Side-chain changes in a minibinder against LptA

The target is LptA from Chitinimonas, a protein of the lipopolysaccharide export system. Its site consists mostly of beta strands, with adjoining loops and a short helical stretch, and the binder is a helical protein of 64 residues.

Target sequence: MPRPNAERLLQLCLLASLTLTAQAELADRSKPIHIDAGSGQRDEKKGLSVLEGGVKLTQGSLSLQAEKATLQALPSGDQQVRAQGRPVAFRQKLEGERGWLEARADKLEYDSSNGEVRLMGQAWLKSGGDEISASSISYNTQTEQYRAEGSPASTPGSDGRLRMVIQPRVKTEPAATAEGQSKP

Starting binder: GDDSAADEEESPFVRMLYLIYIAMKGEDGSDAELYNFLNNFGVPEATKQRLLAEFRAYKAARQQ

A model of the two together, with the target as the first chain:
């Protein structure tokens, strides 16, 4: 066994946690794809595809529910995926111990021109223990960075506030204090 | 089968994007069209190649 510095051993431990995440995603991708919708149509001249009448797409733990979903190809070569409902709901398990990525909004837009997923209208996003509620939330799937915006003053009846729950990144007293359960 | 573990991860949004593509385009899309679709959305190269392999297997299984 090579004796790498402690940094490489720590990387293996962290990668084991990421491997658990990948294992959960790998299990989903081997499951059947289920597509359920009231109706579907394509307009090749407009580059438009539509599912409506209640849309449910699943594969393993992954689920998308909406009232309508569209895929629009634009002349520029950009493409737009849109879903709308009350709410649009999307989730997938991330890893065994990391919980779920969950999202809800009135509308979801995934636009190739900016590479971001936008959740609009009473948007809610939870990733593991981190949680955001806002009027809209943007999420870049490559960088895993998100941005949330509150409602402008034009929505006084709705709360309009941005709310976040961010878990601490430093484990203070988690499994390390379980030494009282040490086994012989 | 674990020699590519570093390239196994994908965002749930990317997986969802693929499912939507399958639901709307299905087997009518070419491999090049799926690749360009994923590329336009900024999907990482390793993930694009894995999804292309899945797409080819999906089409092959349904042609039986």

All structures and binding effects described here come from computation, and none has been measured in a laboratory. Swapped positions always belong to the binder, and the residues they touch belong to the target.

Round 1. The swaps are L to K at position 17, in the binder's second helix, and F to Y at loop position 41. L17 packs against target Y110, and F41 against Q79, Y110, D111 and S112. Predicted binding is greatly reduced, and the starting design stays. No reliable pose emerges. Both swaps add polarity beside Y110, which may suit that surface poorly.

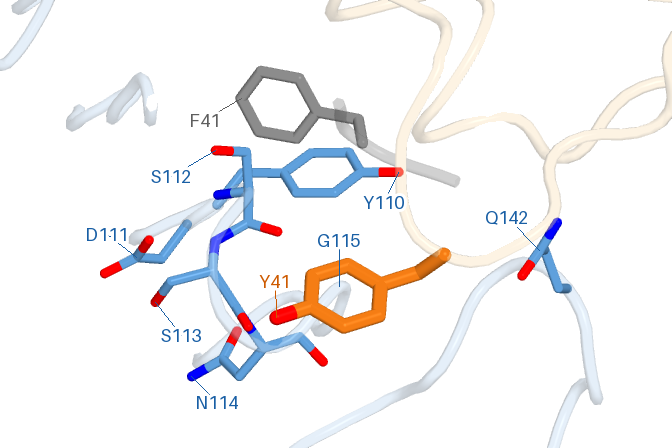
F to Y at position 41, overlaid on the earlier pose near Y110, D111 and S112, with the old side chain gray, the new one orange and target residues blue. These views use one predicted model apiece and draw its polar contacts as dashes; the discussion ignores those that don't recur across predictions.

Round 2. The second helix takes M to Y at position 24 and K to L at position 25. M24 lies against target S49, L51, A69, T70 and L71, while K25 touches L71. Predicted binding is essentially unchanged, so neither swap is kept. Y24 hydrogen-bonds to the backbone of A69 and T70, and L25 turns to R42. Binder P12, however, loses F90, Q92 and L94, perhaps offsetting those gains.

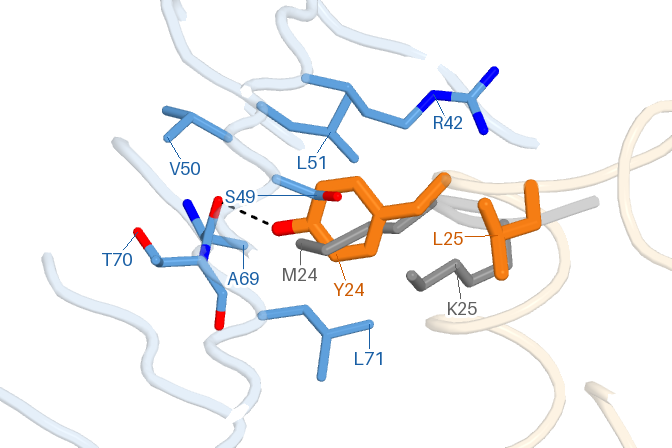
M to Y at position 24 and K to L at position 25, with target R42, S49, L51, A69, T70 and L71.

Round 3. L to H at position 19 accompanies K to R at position 25. L19 rests on target I33, Q59 and L62, and K25 on L71. The pair is predicted to destabilize the complex severely and is dropped. The binder has no dependable placement. Since arginine preserves lysine's charge, the likelier cause is a polar histidine ring among aliphatic side chains.

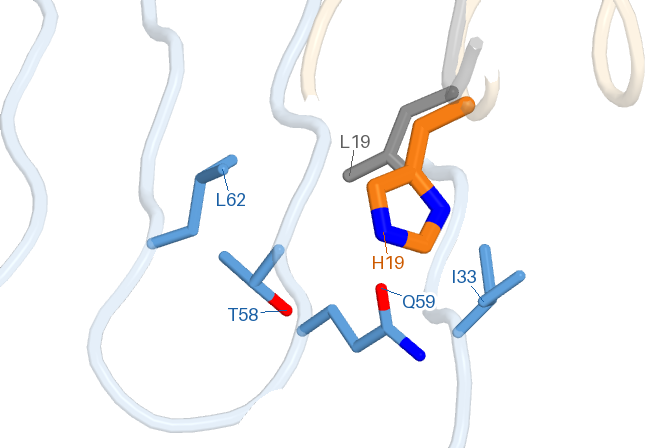
L to H at position 19, overlaid on the earlier pose beside target I33, Q59 and L62.

Round 4. This round combines P to I at position 12 with L to K at position 17. P12 sits against target F90, Q92, L94 and L101, and L17 against Y110. Predicted binding is far weaker, and the starting design remains. Again the pose is unresolved. The lysine shared with round 1 suggests that charge is unwelcome at position 17, although it is never tested alone.

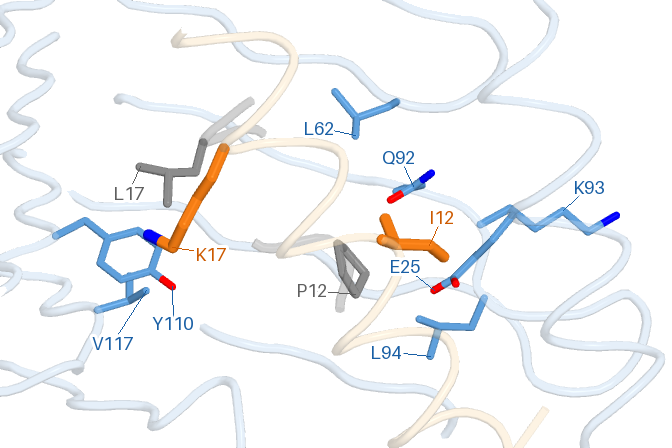
P to I at position 12 and L to K at position 17, overlaid on the earlier pose near target Q92, L94 and Y110.

Round 5. The swaps are M to L at position 24 and F to M at position 41. M24 occupies the target patch around L51 and L71, and F41 meets Q79 and Y110 to S112. Predicted binding is much stronger, making this the best design so far. L24 retains the patch, adds V50 and forms backbone hydrogen bonds with R42 and S49. M41 packs on Y110 and T141, while binder F37 gains a backbone hydrogen bond with Y110. A compact leucine and a flexible methionine may let the binder seat more closely, but their contributions cannot be separated.

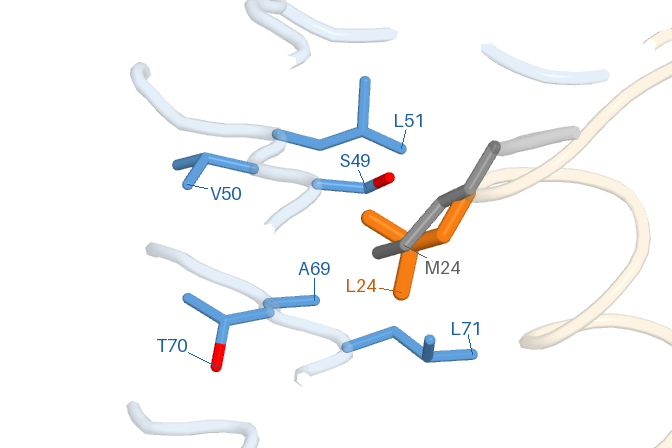
M to L at position 24, among target S49, V50, L51, A69, T70 and L71.

Round 6. F to Y at position 37, in the third helix, comes with E to L at position 54, in the fourth. F37 contacts target L71, Q79, V81 and Y110, whereas E54 only grazes R29. Predicted binding is reduced, and the round 5 design stands. Y37 loses L71 but keeps its other partners, and L54 remains marginal. Removing a negative charge near R29 may matter, though these small contact changes do not settle the cause.

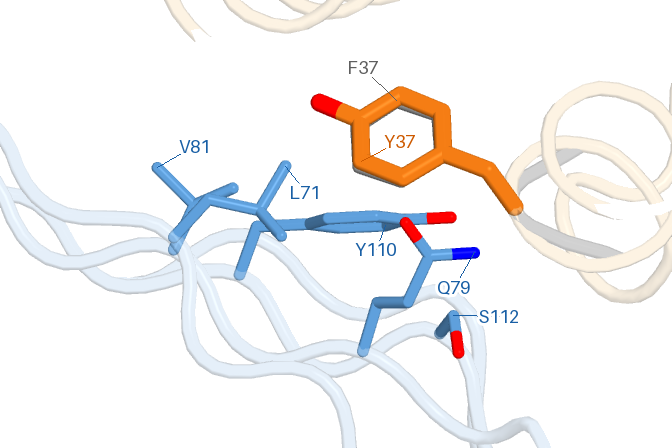
F to Y at position 37, beside target L71, Q79, V81 and Y110.

Round 7. The binder receives L to V at position 19 and Y to S at position 58. L19 packs on target I33, Q59 and L62, and Y58, in the fourth helix, brushes I33 and I35. There is little change in predicted binding, and the swaps are not retained. V19 keeps leucine's partners and adds L57, while S58 makes no lasting contact. A smaller aliphatic residue apparently suffices at position 19.

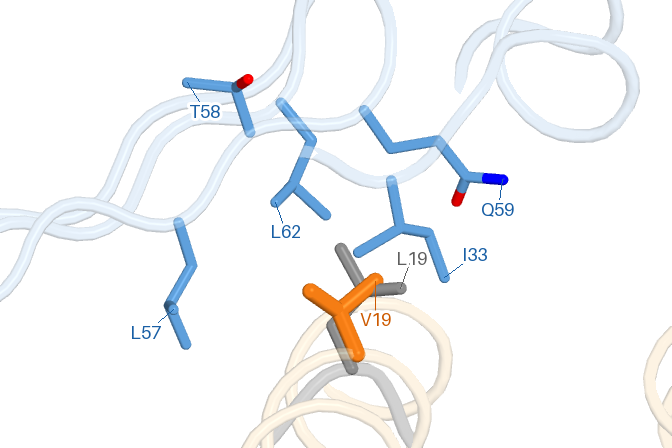
L to V at position 19, with target I33, L57, Q59 and L62.

Round 8. I to N at position 20 is paired with R to E at position 50. I20, in the second helix, meets target L57, L64 and V81, while R50, in the fourth, lies against the like-charged R29. The combination is predicted to destabilize the complex greatly and is discarded. No credible pose is found. Glutamate should complement R29, so suspicion falls on placing a polar amide in a hydrophobic patch.

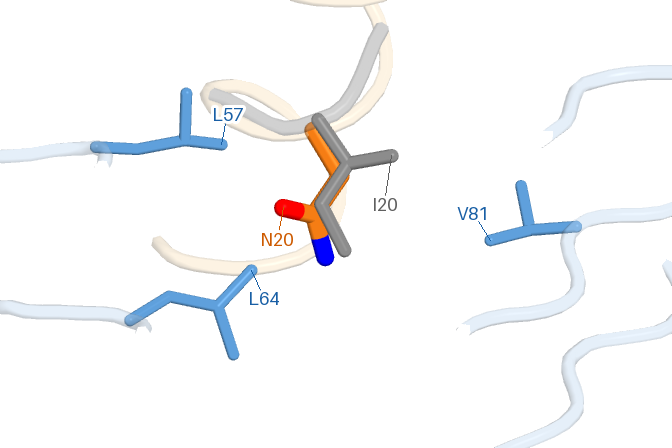
I to N at position 20, overlaid on the earlier pose against target L57, L64 and V81.

Round 9. The swaps are D to Y at loop position 28 and F to V at position 37. D28 forms a salt bridge with target R42, and F37 spans L71, Q79, V81 and Y110. Predicted binding is weaker than in the best design so far, which is kept. Y28 touches R42 without a salt bridge, and V37 reaches only Q79. Either the lost charge pair or the reduced hydrophobic coverage could be responsible.

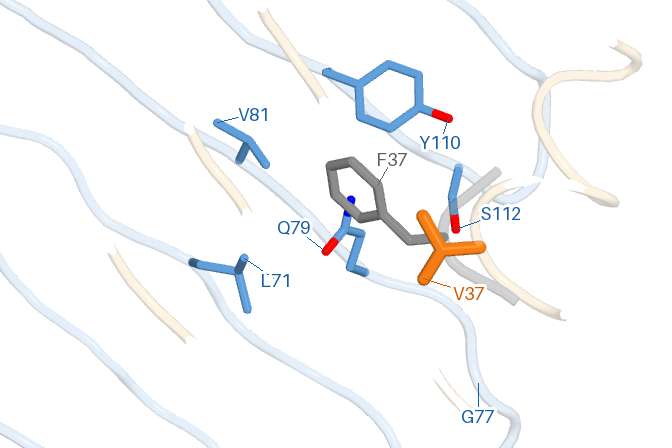
F to V at position 37, near target L71, Q79, V81 and Y110.

Round 10. Neighbors in the second helix change, R to D at position 15 and M to I at position 16. R15 touches target R29 and L62 and hydrogen-bonds to Q59, while M16 packs on L64, F90 and L108. Predicted binding falls sharply, and both swaps are dropped. D15 gains a salt bridge with R29 and a hydrogen bond to Q92 but gives up Q59 and L62. I16 trades L108 for L62, and binder P12 loses F90, Q92 and L94. The shorter side chains may disturb packing more than the new charge pair can repay.

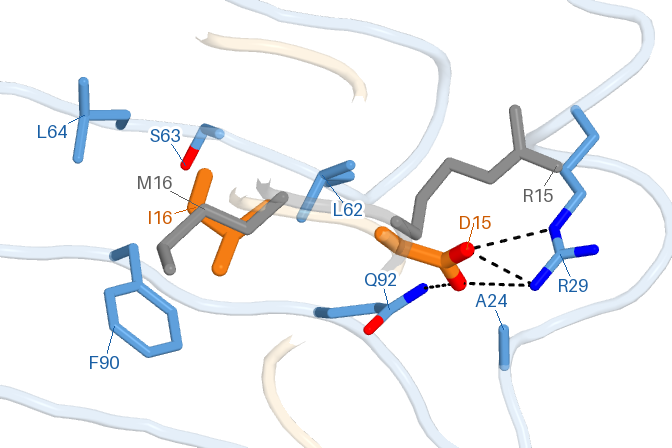
R to D at position 15 and M to I at position 16, with target R29, L62, L64, F90 and Q92.

Round 11. F to L at position 13, in the second helix, joins F to Y at position 37. F13 contacts target L101, V117, Y139 and Y146, and F37 contacts L71, Q79, V81 and Y110. Predicted binding is about the same, so the round 5 design continues. L13 retains only Y139, and Y37 again loses L71. The contacts do not explain why this costs so little, but the result weakens the case against tyrosine in round 6.

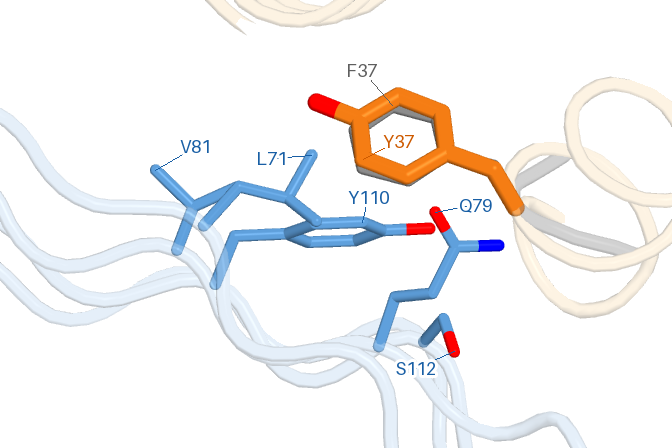
F to Y at position 37, shown with target L71, Q79, V81 and Y110.

Round 12. The swaps are F to W at position 13 and V to I at loop position 43. F13 lies among target L101, V117, Y139 and Y146, while V43 has no consistent partner. Together they are predicted to stabilize the complex, and the variant becomes the best design so far. W13 keeps those contacts, reaches F90 and L125, and hydrogen-bonds to Y146. Its larger ring probably fills the pocket better, although I43, still without a partner, could help indirectly.

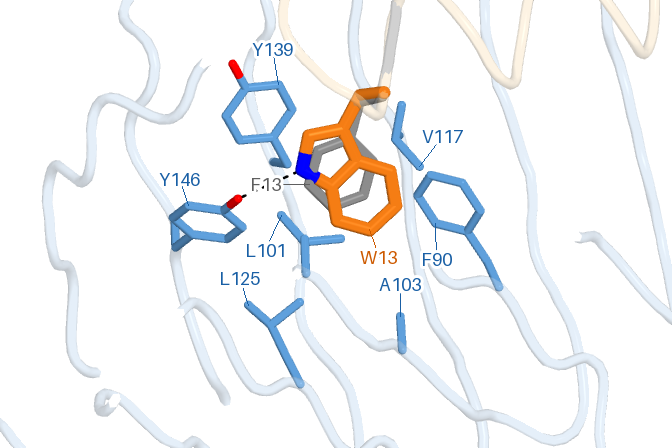
F to W at position 13, surrounded by target F90, L101, V117, L125, Y139 and Y146.

Round 13. K to M at position 25 is combined with N to G at loop position 40. K25 touches target L71 and has a backbone hydrogen bond with R42. N40 hydrogen-bonds to the backbone of S112 and S113 and has a backbone bond with Q142. Predicted binding is effectively unchanged, and the round 12 design stays. M25 keeps only L71, and G40 only Q142, so the lost hydrogen bonds seem dispensable here.

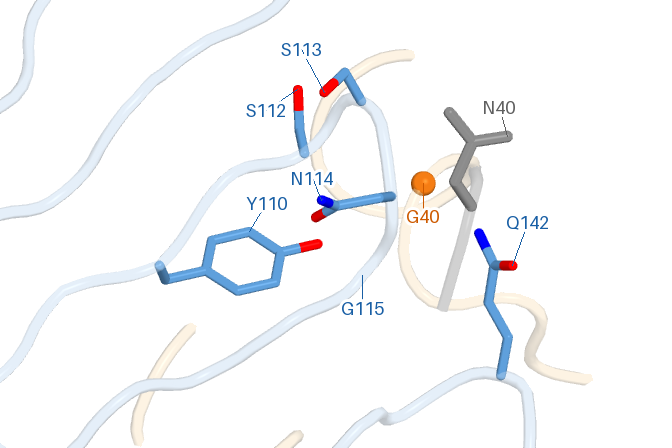
N to G at position 40, near target S112, S113 and Q142.

Round 14. The swaps are R to Q at position 15 and K to V at position 25. R15 engages target R29, Q59 and L62, and K25 engages R42 and L71. Predicted binding is reduced, so neither carries forward. Q15 abandons Q59 and L62 for A24 and Q92 while still touching R29, and V25 keeps only L71. As in round 10, arginine's reach may outweigh its repulsion from R29, though valine's poor fit to a helix could also contribute.

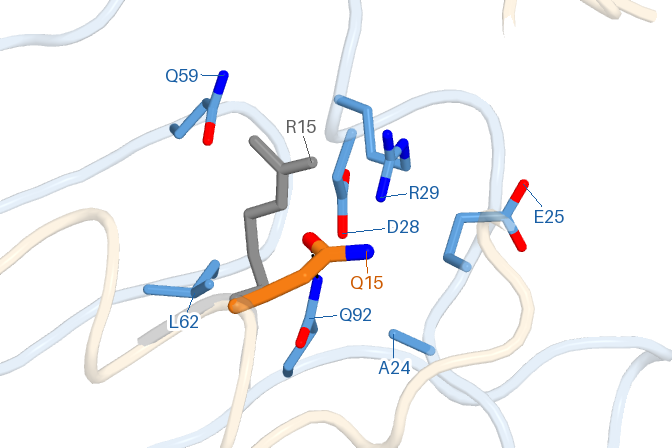
R to Q at position 15, with target A24, R29, Q59, L62 and Q92.

Round 15. Y to F at position 21, in the second helix, accompanies N to G at position 40. Y21 rests on target L71, and N40 bonds with S112, S113 and Q142. Predicted binding holds roughly level, and the swaps are set aside. F21 only skims L71 and Q79, while G40 keeps Q142 and forms a backbone hydrogen bond with G115. Neither the tyrosine hydroxyl nor the asparagine side chain appears essential.

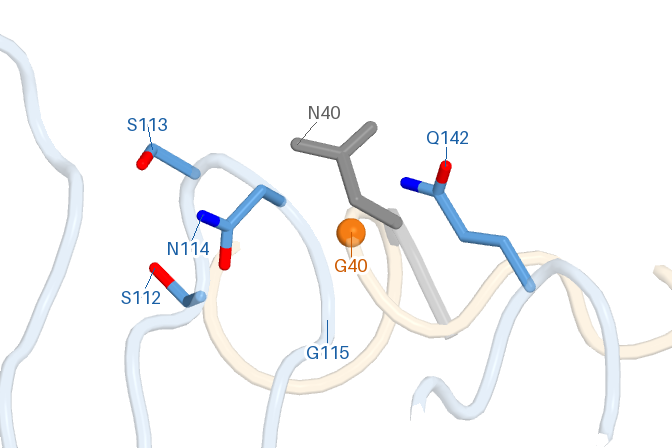
N to G at position 40, beside target S112, S113, G115 and Q142.

Round 16. Two loop residues change, E to N at position 10 and N to G at position 40. E10 pairs backbone to backbone with target A24, and N40 bonds with S112, S113 and Q142. The variant is predicted to destabilize the complex and is not kept. N10 preserves the A24 bond and adds L26, and G40 behaves as in round 15. However, binder E8 loses its backbone bond with target R29, and binder E9 and P12 lose Q23 and L94, respectively. Because G40 is tolerated in other pairings, disturbance around position 10 is the likelier explanation.

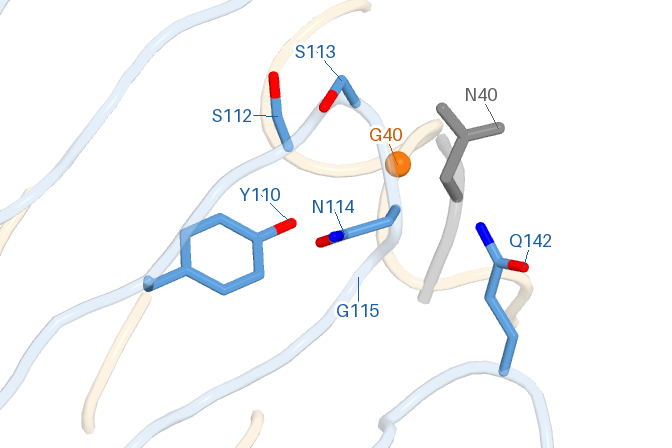
N to G at position 40, shown with target S112, S113, G115 and Q142.

The best design overall comes from round 12, and its predicted binding is much stronger than that of the starting design. It carries M to L at position 24, F to M at position 41, F to W at position 13 and V to I at position 43.

Final binder: GDDSAADEEESPWVRMLYLIYIALKGEDGSDAELYNFLNNMGIPEATKQRLLAEFRAYKAARQQ

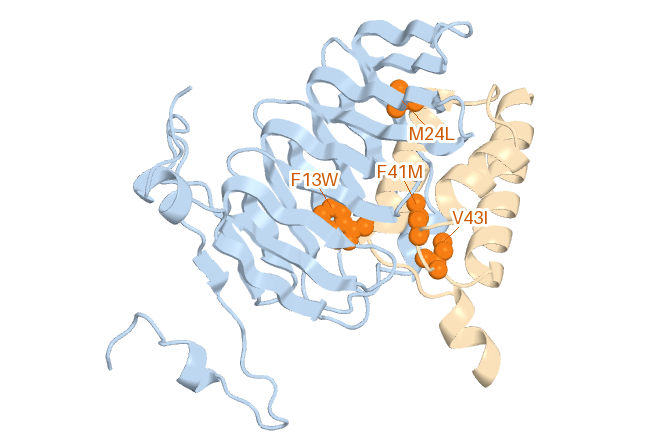
The final complex, with the target pale blue, the binder pale orange and side chains that differ from the start as orange spheres.

The predictions favor a hydrophobic face on the binder's second helix, laid across the target's strands. That face has tryptophan at position 13 reaching toward target Y146, methionine at 16, aliphatic residues at 17, 19 and 20, and leucine at 24 against target L51 and L71. An aromatic ring at position 37 and methionine at 41 extend the interface around target Y110. At the edges, the favored pattern keeps proline at 12, arginine at 15, glutamate at 10 and aspartate at 28, opposite target R42, while positions 21, 25, 40 and 58 allow some variation.

Because the swaps come in pairs, individual preferences remain inferences. The predictions argue most strongly against polar or charged residues at positions 17, 19 and 20, and against gaining a salt bridge with target R29 at the expense of nearby packing.